# Designing an antibody Fv against a plant methyltransferase

The target is a SAM-dependent MTase RsmB/NOP-type domain-containing protein from Mesangiospermae.

Target sequence: MHMKLIKWLLEVKAPRIVYVSCNPTTCARDLDFLCHGVEEKDLRGCYELKSVIPVDMFPHTPHIECVCLLELR

Starting Fv, numbered sequentially along each chain: VH: EVQLQQSGPELVKPGASVKMSCKASGYILQFSLTHWNKQSHGKSLEWIGYINDGLNIKGYNHKFKGKATLTVDKSSSTAYMDVRTLTSEDSAVYYCGRNKGTRLAYWGQGTTLTVSS VL: DVLMTQTPLSLPVSLGDQASISCRSSQTVLNSYGEILLEWYLQKPGQSPKLLIYKGSDRYSGVPDRFSGSGSGTDFTLKISRVEAEDLGVYYCFQDLHIPFTFGGGTKLEIK

This is the structural model for those sequences.
């Protein structure tokens, strides 16, 4: 997820976010930014992770997607 | 500063299983990945898989699926890797690592596994 | 799997020389957000790897500025402007965009 989009989400404060990601490295970073903020950008996190559902959308591939529900604190 | 302490060296017979540990101390981000890597003597590193204890998800290199099993004990901040049906090809140094943001920055000291013929 | 090809395999240098190490990926390691998911590590004998560069060009905390990373897409270079004795060891590139994540084969930096 691009930093501009993360900043926009933290500013708009949508009550819920459904985040779908197939890359565990960027997924971990993006969730940390939304929940805990971005110190380098002086952005405060404002979401709480409510659920994670791992989904094998393409069973014959190595890709596992995760569907994350975030709610505004 | 995050530190990773791995369990000591293992000498095991072919056909056995081994479970090695990686204990994290210091500040740990909720969604941080724990990686496992294999390095056979004199060779490059090979990524085994990851586990994300904050998300309860894990993923494997297809070469290690069914061979390695990754678990976490959240209460002790300890990650585990179980390697089954050992052969001499499993002899290697095994490293755990943890991400700082997108970067795999924190590495354990390694666990040497020797599978005697 | 994404193949990471490092050249040269061995790089003999004198102290104070500039060193240049190449890494090529068989697929782009640039994600759809414009981020390069490529890291450089140094492994000294008997030690675990240590992170030098992330996102292709960003120096990790505590890494001297004589180390620089560059490149885009599939072609990456690590440069050491003035090699010091503590820089000797094996350098690995690593991509963490495509599962399975993969390391290069290594480049050994050693004294002539």
């Amino acid at each position: 997820m691009h930093m501009k989009l993360i900043k926009w989400l933290l500013e708009v404060k949508a009550p819920r976010i459904v985040y779908v990601s197939c890359n565990p490295t960027t997924c971990a970073r993006d969730l940390d930014f939304l929940c805990h903020g971005v110190e380098e950008k002086d952005l405060r996190g404002c979401y709480e992770l409510k659920s994670v559902i791992p989904v094998d959308m393409f069973p014959h591939t190595p890709h596992i997607e995760c569907v994350c529900l975030l709610e505004l604190r | 500063e995050v530190q990773l302490q791995q369990s000591g060296p293992e000498l095991v017979k072919p056909g056995a299983s081994v479970k090695m540990s990686c204990k994290a101390s210091g500040y740990i981000l909720q969604f941080s990945l724990t990686h496992w890597n294999k390095q056979s003597h004199g060779k490059s590193l090979e990524w085994i898989g990851y586990i994300n204890d904050g998300l309860n998800i894990k993923g494997y290199n297809h070469k290690f699926k069914g061979k390695a099993t990754l678990t976490v004990d959240k209460s002790s901040s300890t990650a585990y890797m179980d390697v089954r049906t050992l052969t001499s090809e499993d002899s290697a140094v095994y490293y755990c690592g943890r991400n700082k943001g997108t970067r795999l920055a924190y590495w354990g000291q390694g666990t040497t596994l020797t599978v005697s013929s | 799997d994404v193949l990471m090809t490092q050249t040269p395999l061995s790089l003999p240098v004198s102290l104070g020389d500039q060193a240049s190490i190449s890494c090529r990926s068989s697929q782009t390691v640039l994600n759809s957000y414009g981020e390069i998911l490529l890291e450089w590590y140094l492994q000294k004998p008997g030690q675990s790897p240590k992170l030098l560069i992330y996102k292709g060009s960003d120096r990790y905390s505590g890494v001297p500025d004589r180390f620089s990373g560059s490149g885009s897409g599939t072609d990456f270079t690590l440069k050491i402007s003035r090699v010091e004795a503590e820089d000797l060891g094996v350098y690995y590139c690593f991509q963490d965009l495509h599962i399975p994540f993969t390391f290069g084969g290594g480049t050994k930096l050693e004294i002539k």

All structures are computed rather than measured, as is every judgment that an edit helps, harms or preserves binding.

## The heavy and light loops

The variant bearing heavy Leu55 to Ile and heavy Gly101 to Asp is predicted to outperform the starting design. The start has no reliable docked position, whereas now heavy Ile55 rests against target Val52 and heavy Asp101 against target Arg29. An acid beside arginine is plausibly favorable, though neither edit is tested alone here. Both enter the baseline, the best design so far.

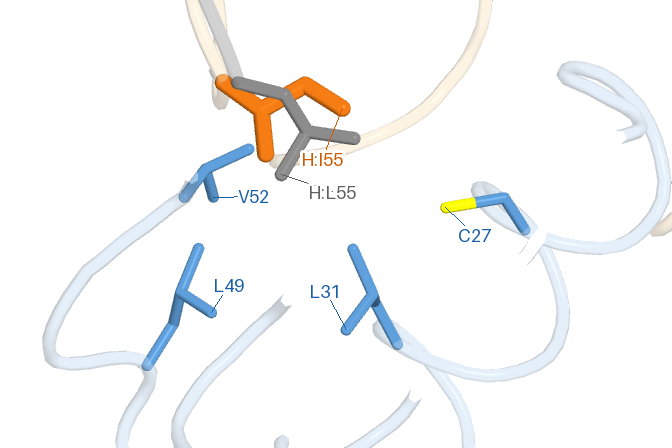
Heavy Leu55 to Ile, with the old side chain gray, the new one orange, and target residues including Leu31, Leu49 and Val52 blue. These views use one predicted model apiece and draw its polar contacts as dashes; a bond that most other predictions lack is treated as absent in the text.

For predicted binding, light Phe101 to Tyr is strongly detrimental. The phenylalanine only grazes target Pro24 and Thr25, yet with tyrosine the model cannot place the antibody confidently. Perhaps there is no room for the added hydroxyl.

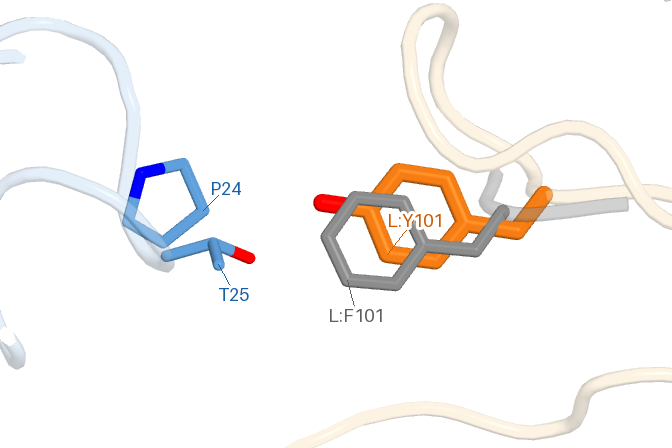
Light Phe101 to Tyr near target Pro24 and Thr25.

Once heavy Leu29 to Tyr, heavy Leu33 to Ser and light Ile99 to Met are made, the modelled interaction is severely undermined. In the baseline, heavy Leu29 touches target Asp32, heavy Leu33 covers target Pro24, Thr25 and Ala28, and light Ile99 meets target Pro24. No dependable pose survives. Serine would strip away nonpolar surface, but any of the edits could be responsible.

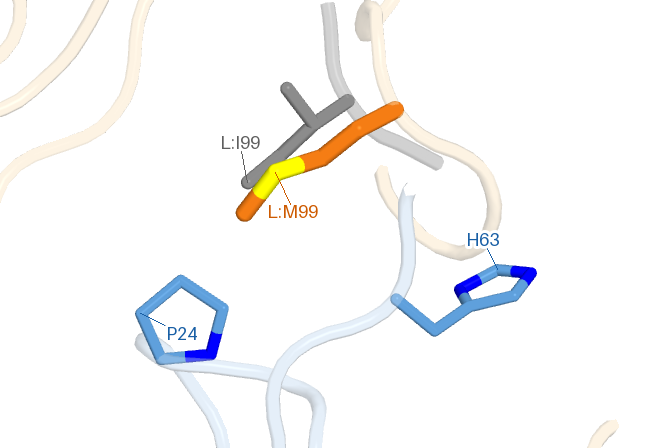
Light Ile99 to Met near target Pro24 and His63.

The variant bearing heavy Gln30 to Glu is predicted to beat the baseline and replaces it. Glutamine already hydrogen-bonds to target His36. Glutamate keeps that bond, settles against the histidine and adds a backbone hydrogen bond to target Asp32. The two side chains have nearly the same shape, so the carboxylate may simply be a better partner for histidine.

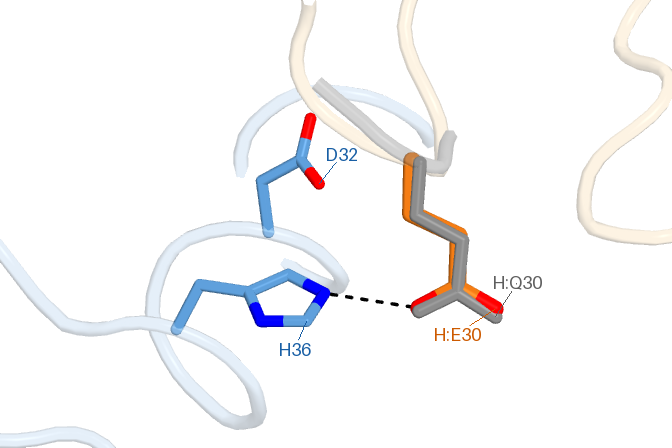
Heavy Gln30 to Glu beside target Asp32 and His36.

As far as computed binding goes, heavy Gly54 to Ser with light Ile99 to Phe is detrimental. Heavy position 54 loses its faint touch on target Leu49, while light position 99 keeps target His63 but trades Pro24 for Pro62. Heavy Leu33 and Thr102 gain contact with target Thr25 and Thr26, respectively, so new contacts alone do not guarantee improvement.

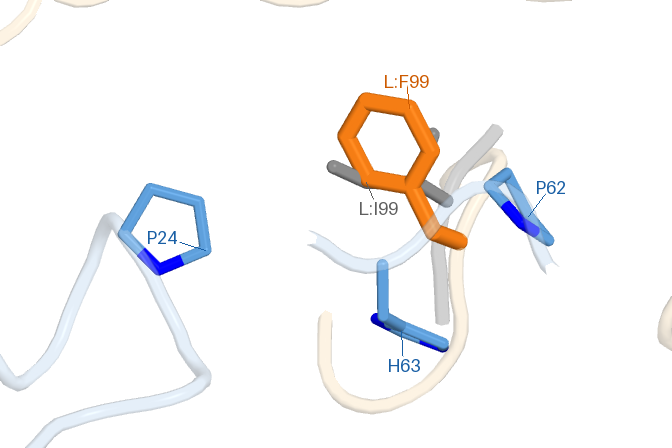
Light Ile99 to Phe near target Pro24, Pro62 and His63.

Once heavy Lys58 to Ala and light Leu38 to Phe are made, the predicted interaction is strengthened, and both join the baseline. Neither position steadily touches the target before or after. Elsewhere, the backbone of heavy Ser32 gains a hydrogen bond to target Asp32, and heavy Thr102 reaches target Thr26. The effect is presumably indirect, perhaps through loop positioning.

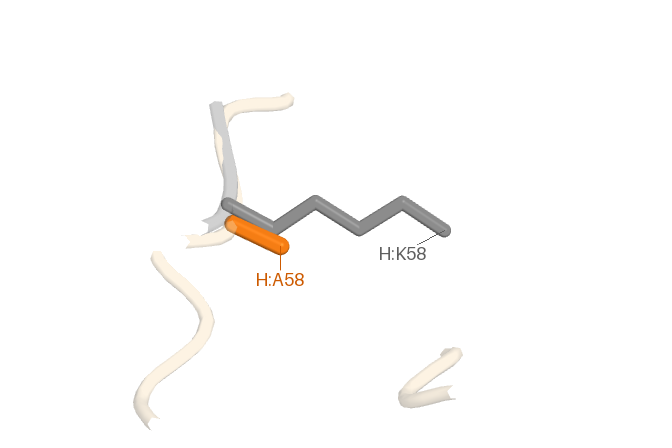
Heavy Lys58 to Ala, with no target residue close enough to draw.

## Around target Asp32 and Pro24

The variant bearing heavy Ser32 to Asp is predicted to underperform the baseline. Serine's backbone bond to target Asp32 dwindles to a glancing contact, and heavy Ile57, Asp101 and Thr102 part from target Cys66, Arg29 and Thr26, respectively. A larger side chain, carrying the same charge as the neighboring target aspartate, may push the loop away.

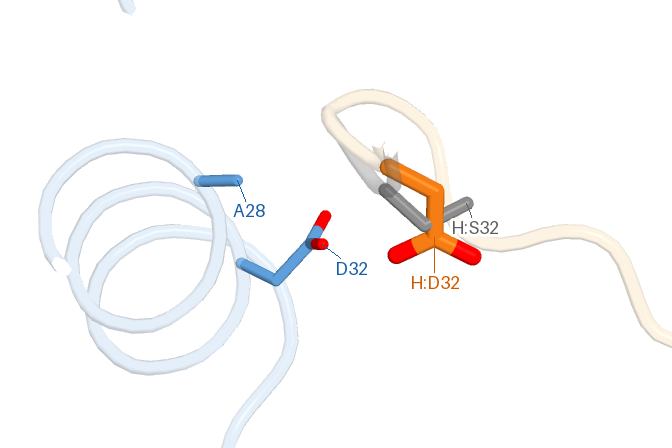
Heavy Ser32 to Asp beside target Ala28 and Asp32.

For modelled binding, heavy Leu29 to Pro with light Ile99 to Leu is unfavorable. The proline still touches target Asp32, but neighboring heavy Phe31 loses target His36, possibly because proline constrains CDR-H1. Light Leu99 keeps target Pro24 and Pro62 but gives up His63. The cost cannot be assigned to either edit alone.

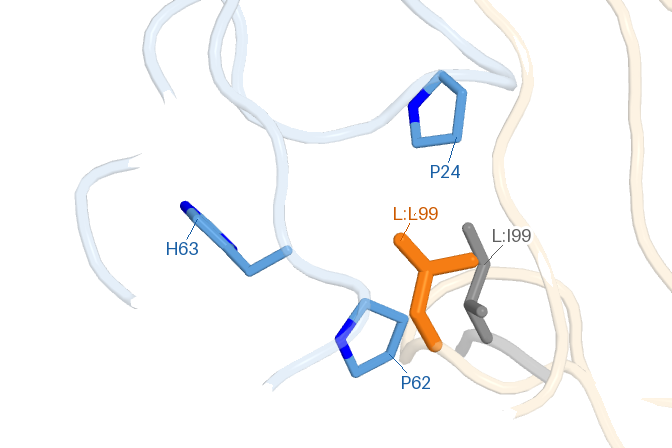
Light Ile99 to Leu near target Pro24, Pro62 and His63.

With light Asp96 to His, light Leu97 to Gln and light Ile99 to Phe, the predicted interaction grows stronger, and all three are carried forward. Light Asp96 has a backbone bond to target Thr25. Histidine instead bonds to target Asn23 through its backbone, while both hydrogen-bonding to Thr25 and lying against it. Light Gln97 retains the backbone bond to target Asn23, and light Leu37 gains target Thr26. Light Phe99 has no steady contact, abandoning the isoleucine's patch. The histidine is thus a plausible, though unisolated, source of the gain.

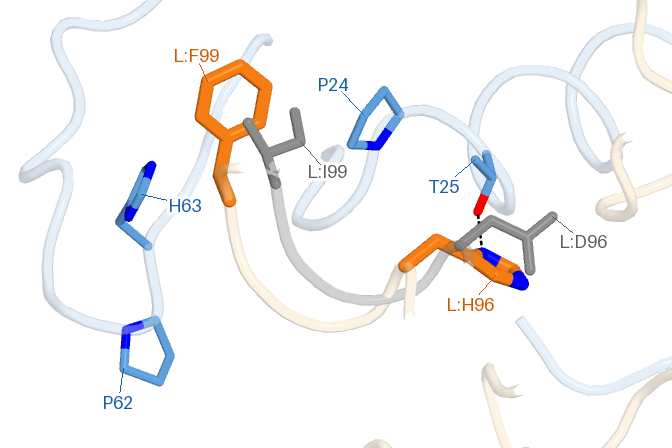
Light Asp96 to His and light Ile99 to Phe, with target Pro24, Thr25, Pro62 and His63.

## CDR-H1 and the target helix

The variant bearing heavy Glu30 to Thr is predicted to fall far below the baseline. Threonine still touches target His36 but forms neither of glutamate's hydrogen bonds. Heavy Leu29 also loses target His36, and heavy Phe31 loses its backbone bond to target Asp32. Glutamate's reach and charge seem to hold this whole stretch against the helix.

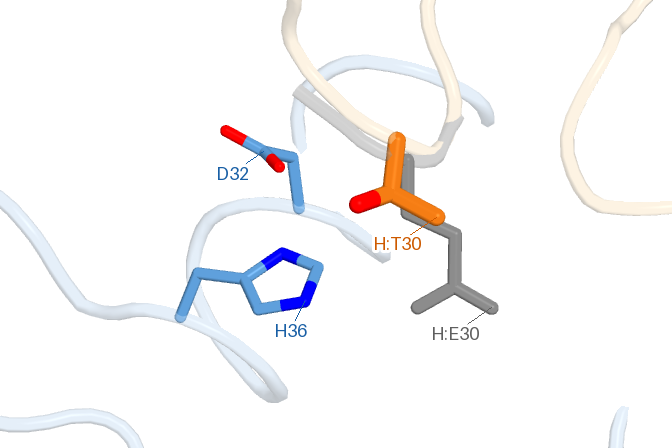
Heavy Glu30 to Thr beside target Asp32 and His36.

In terms of predicted binding, heavy Glu30 to Gly with light Phe101 to Leu is very harmful. Glycine merely brushes target His36, glutamate's bonds vanish, and heavy Leu29 and Phe31 lose contacts, echoing the threonine variant. Light Leu101 only skims target Thr25, where phenylalanine lies against both Pro24 and Thr25. Both edits may contribute.

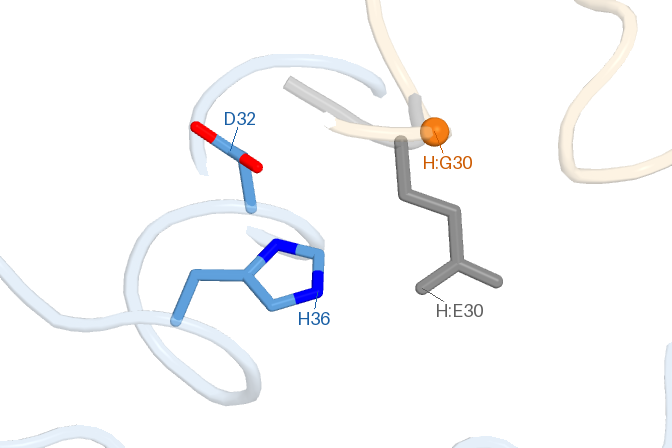
Heavy Glu30 to Gly beside target Asp32 and His36.

Once heavy Leu29 to His and light Glu35 to Trp are made, the computed interaction is greatly weakened. Light Glu35 forms a salt bridge with target Arg29; tryptophan leans on target Thr26 and Arg29 but offers no complementary charge. Heavy His29 keeps target Asp32 and loses His36, while heavy Glu30 and Phe31 lose their backbone bonds to target Asp32. Two separate anchors appear to loosen together.

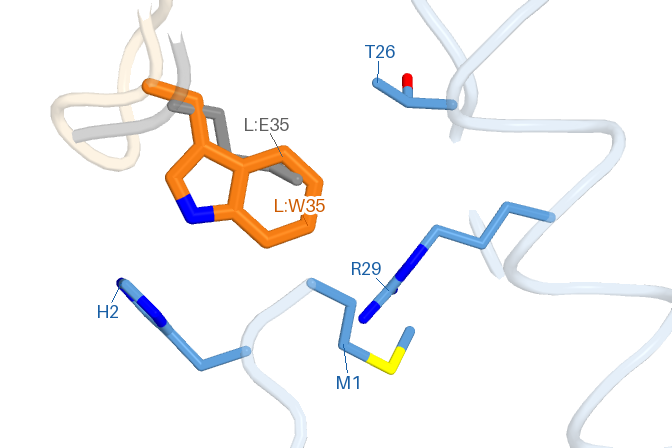
Light Glu35 to Trp near target Thr26 and Arg29.

## Around target Thr25 and Thr26

The variant bearing light Leu37 to Pro and light Phe101 to Trp is predicted to do worse than the baseline. Proline leaves target Thr26, and tryptophan keeps target Pro24 but not Thr25. Light His96 loses its hydrogen bonds to target Asn23 and Thr25. A new bond from light Tyr33 to the backbone of target Met1 apparently does not compensate.

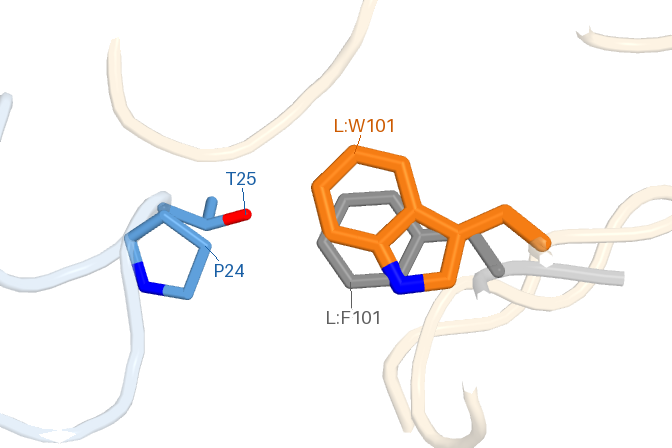
Light Phe101 to Trp near target Pro24 and Thr25.

As far as modelled binding goes, heavy Ile57 to Met with light Leu37 to Ser is detrimental. Methionine keeps target Cys66 and adds Ile64, but serine leaves target Thr26, and light His96 again loses its hydrogen bonds. This shared pattern suggests that light Leu37 helps seat the light chain, although neither of its replacements is tested alone.

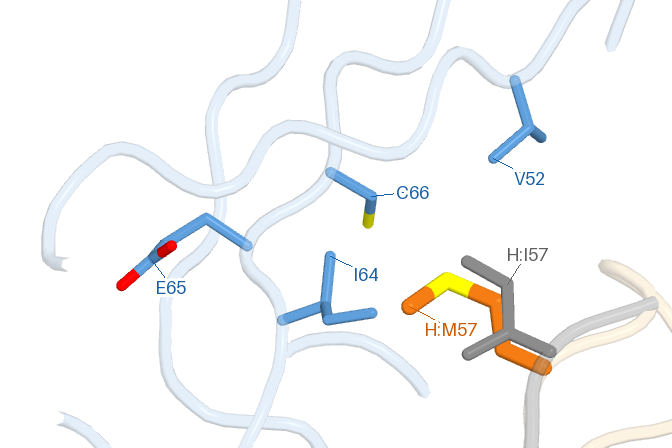
Heavy Ile57 to Met near target Ile64 and Cys66.

## The target helix and neighboring strands

With heavy Leu29 to Phe, heavy Ser32 to Thr and light Glu35 to Asp, the predicted interaction is badly undermined. Heavy Phe29 loses target His36. Heavy Thr32 loses the backbone bond to target Asp32, as aspartate does, so size may matter here as well as charge. Light Asp35 keeps its negative charge but scarcely reaches target Arg29, probably being too short for the salt bridge.

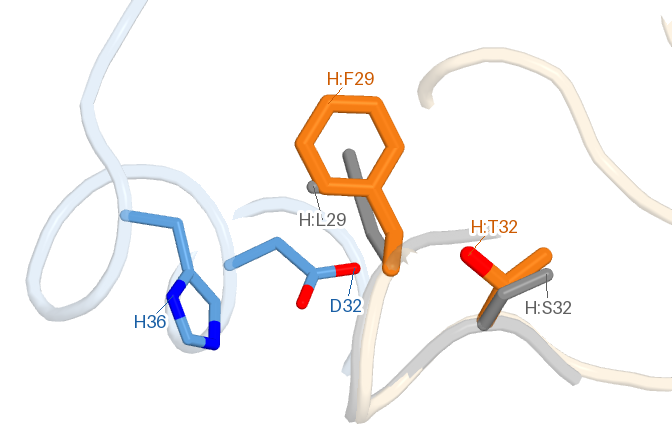
Heavy Leu29 to Phe and heavy Ser32 to Thr beside target Asp32 and His36.

The variant bearing heavy Ile55 to Leu is predicted to perform like the baseline, which keeps isoleucine. Leucine adds target Leu31 and Leu49 to the Val52 contact, while heavy Phe31 loses target His36. This nonpolar patch seems to accept either isomer, hinting that heavy Asp101 matters more in the first variant.

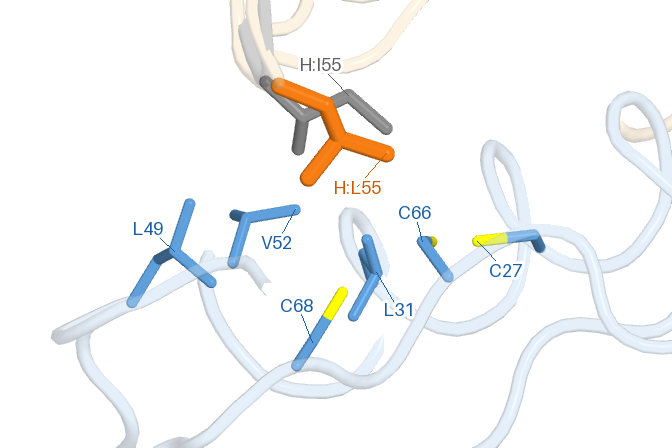
Heavy Ile55 to Leu near target Leu31, Leu49 and Val52.

## What this target wants

The best design carries heavy Glu30, Ile55, Ala58 and Asp101 with light Phe38, His96, Gln97 and Phe99. It has a confidently modelled interface and is predicted to bind far better than the start.

Final sequence: VH: EVQLQQSGPELVKPGASVKMSCKASGYILEFSLTHWNKQSHGKSLEWIGYINDGINIAGYNHKFKGKATLTVDKSSSTAYMDVRTLTSEDSAVYYCGRNKDTRLAYWGQGTTLTVSS VL: DVLMTQTPLSLPVSLGDQASISCRSSQTVLNSYGEILFEWYLQKPGQSPKLLIYKGSDRYSGVPDRFSGSGSGTDFTLKISRVEAEDLGVYYCFQHQHFPFTFGGGTKLEIK

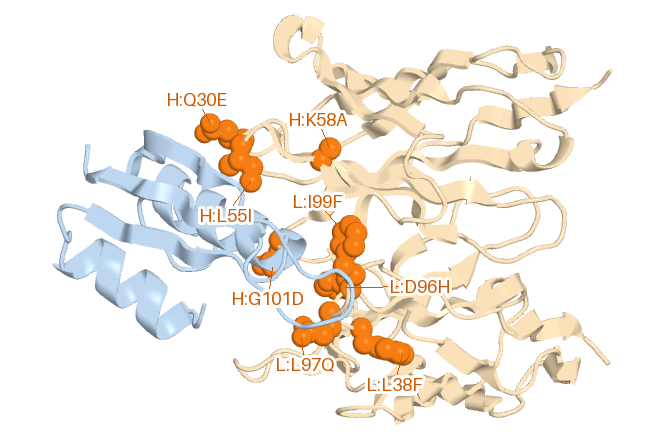
The final complex, with the target pale blue, the binder pale orange and side chains that differ from the start as orange spheres.

The predictions favor CDR-H1 lying along the target helix, with glutamate at heavy 30 for target His36, leucine at heavy 29 and a small serine at heavy 32. The backbones of heavy 30 to 32 bond to target Asp32. Heavy Phe31, never varied, spreads across the helix to target Leu49.

They also favor nonpolar cover: heavy Leu33 and light Phe101 over target Pro24 and Thr25, light Leu37 on target Thr26, heavy Ile57 on target Cys66, and isoleucine or leucine at heavy 55 for target Val52. Light His96 and Gln97 supply hydrogen bonds around target Asn23 and Thr25, while target Arg29 suits acidic neighbors, heavy Asp101 and the long light Glu35.

The clearest things to avoid, each tested alone, are threonine at heavy 30, aspartate at heavy 32 and tyrosine at light 101. With less certainty, since the edits come in combinations, the predictions also disfavor replacing heavy Leu29, light Glu35 or light Leu37.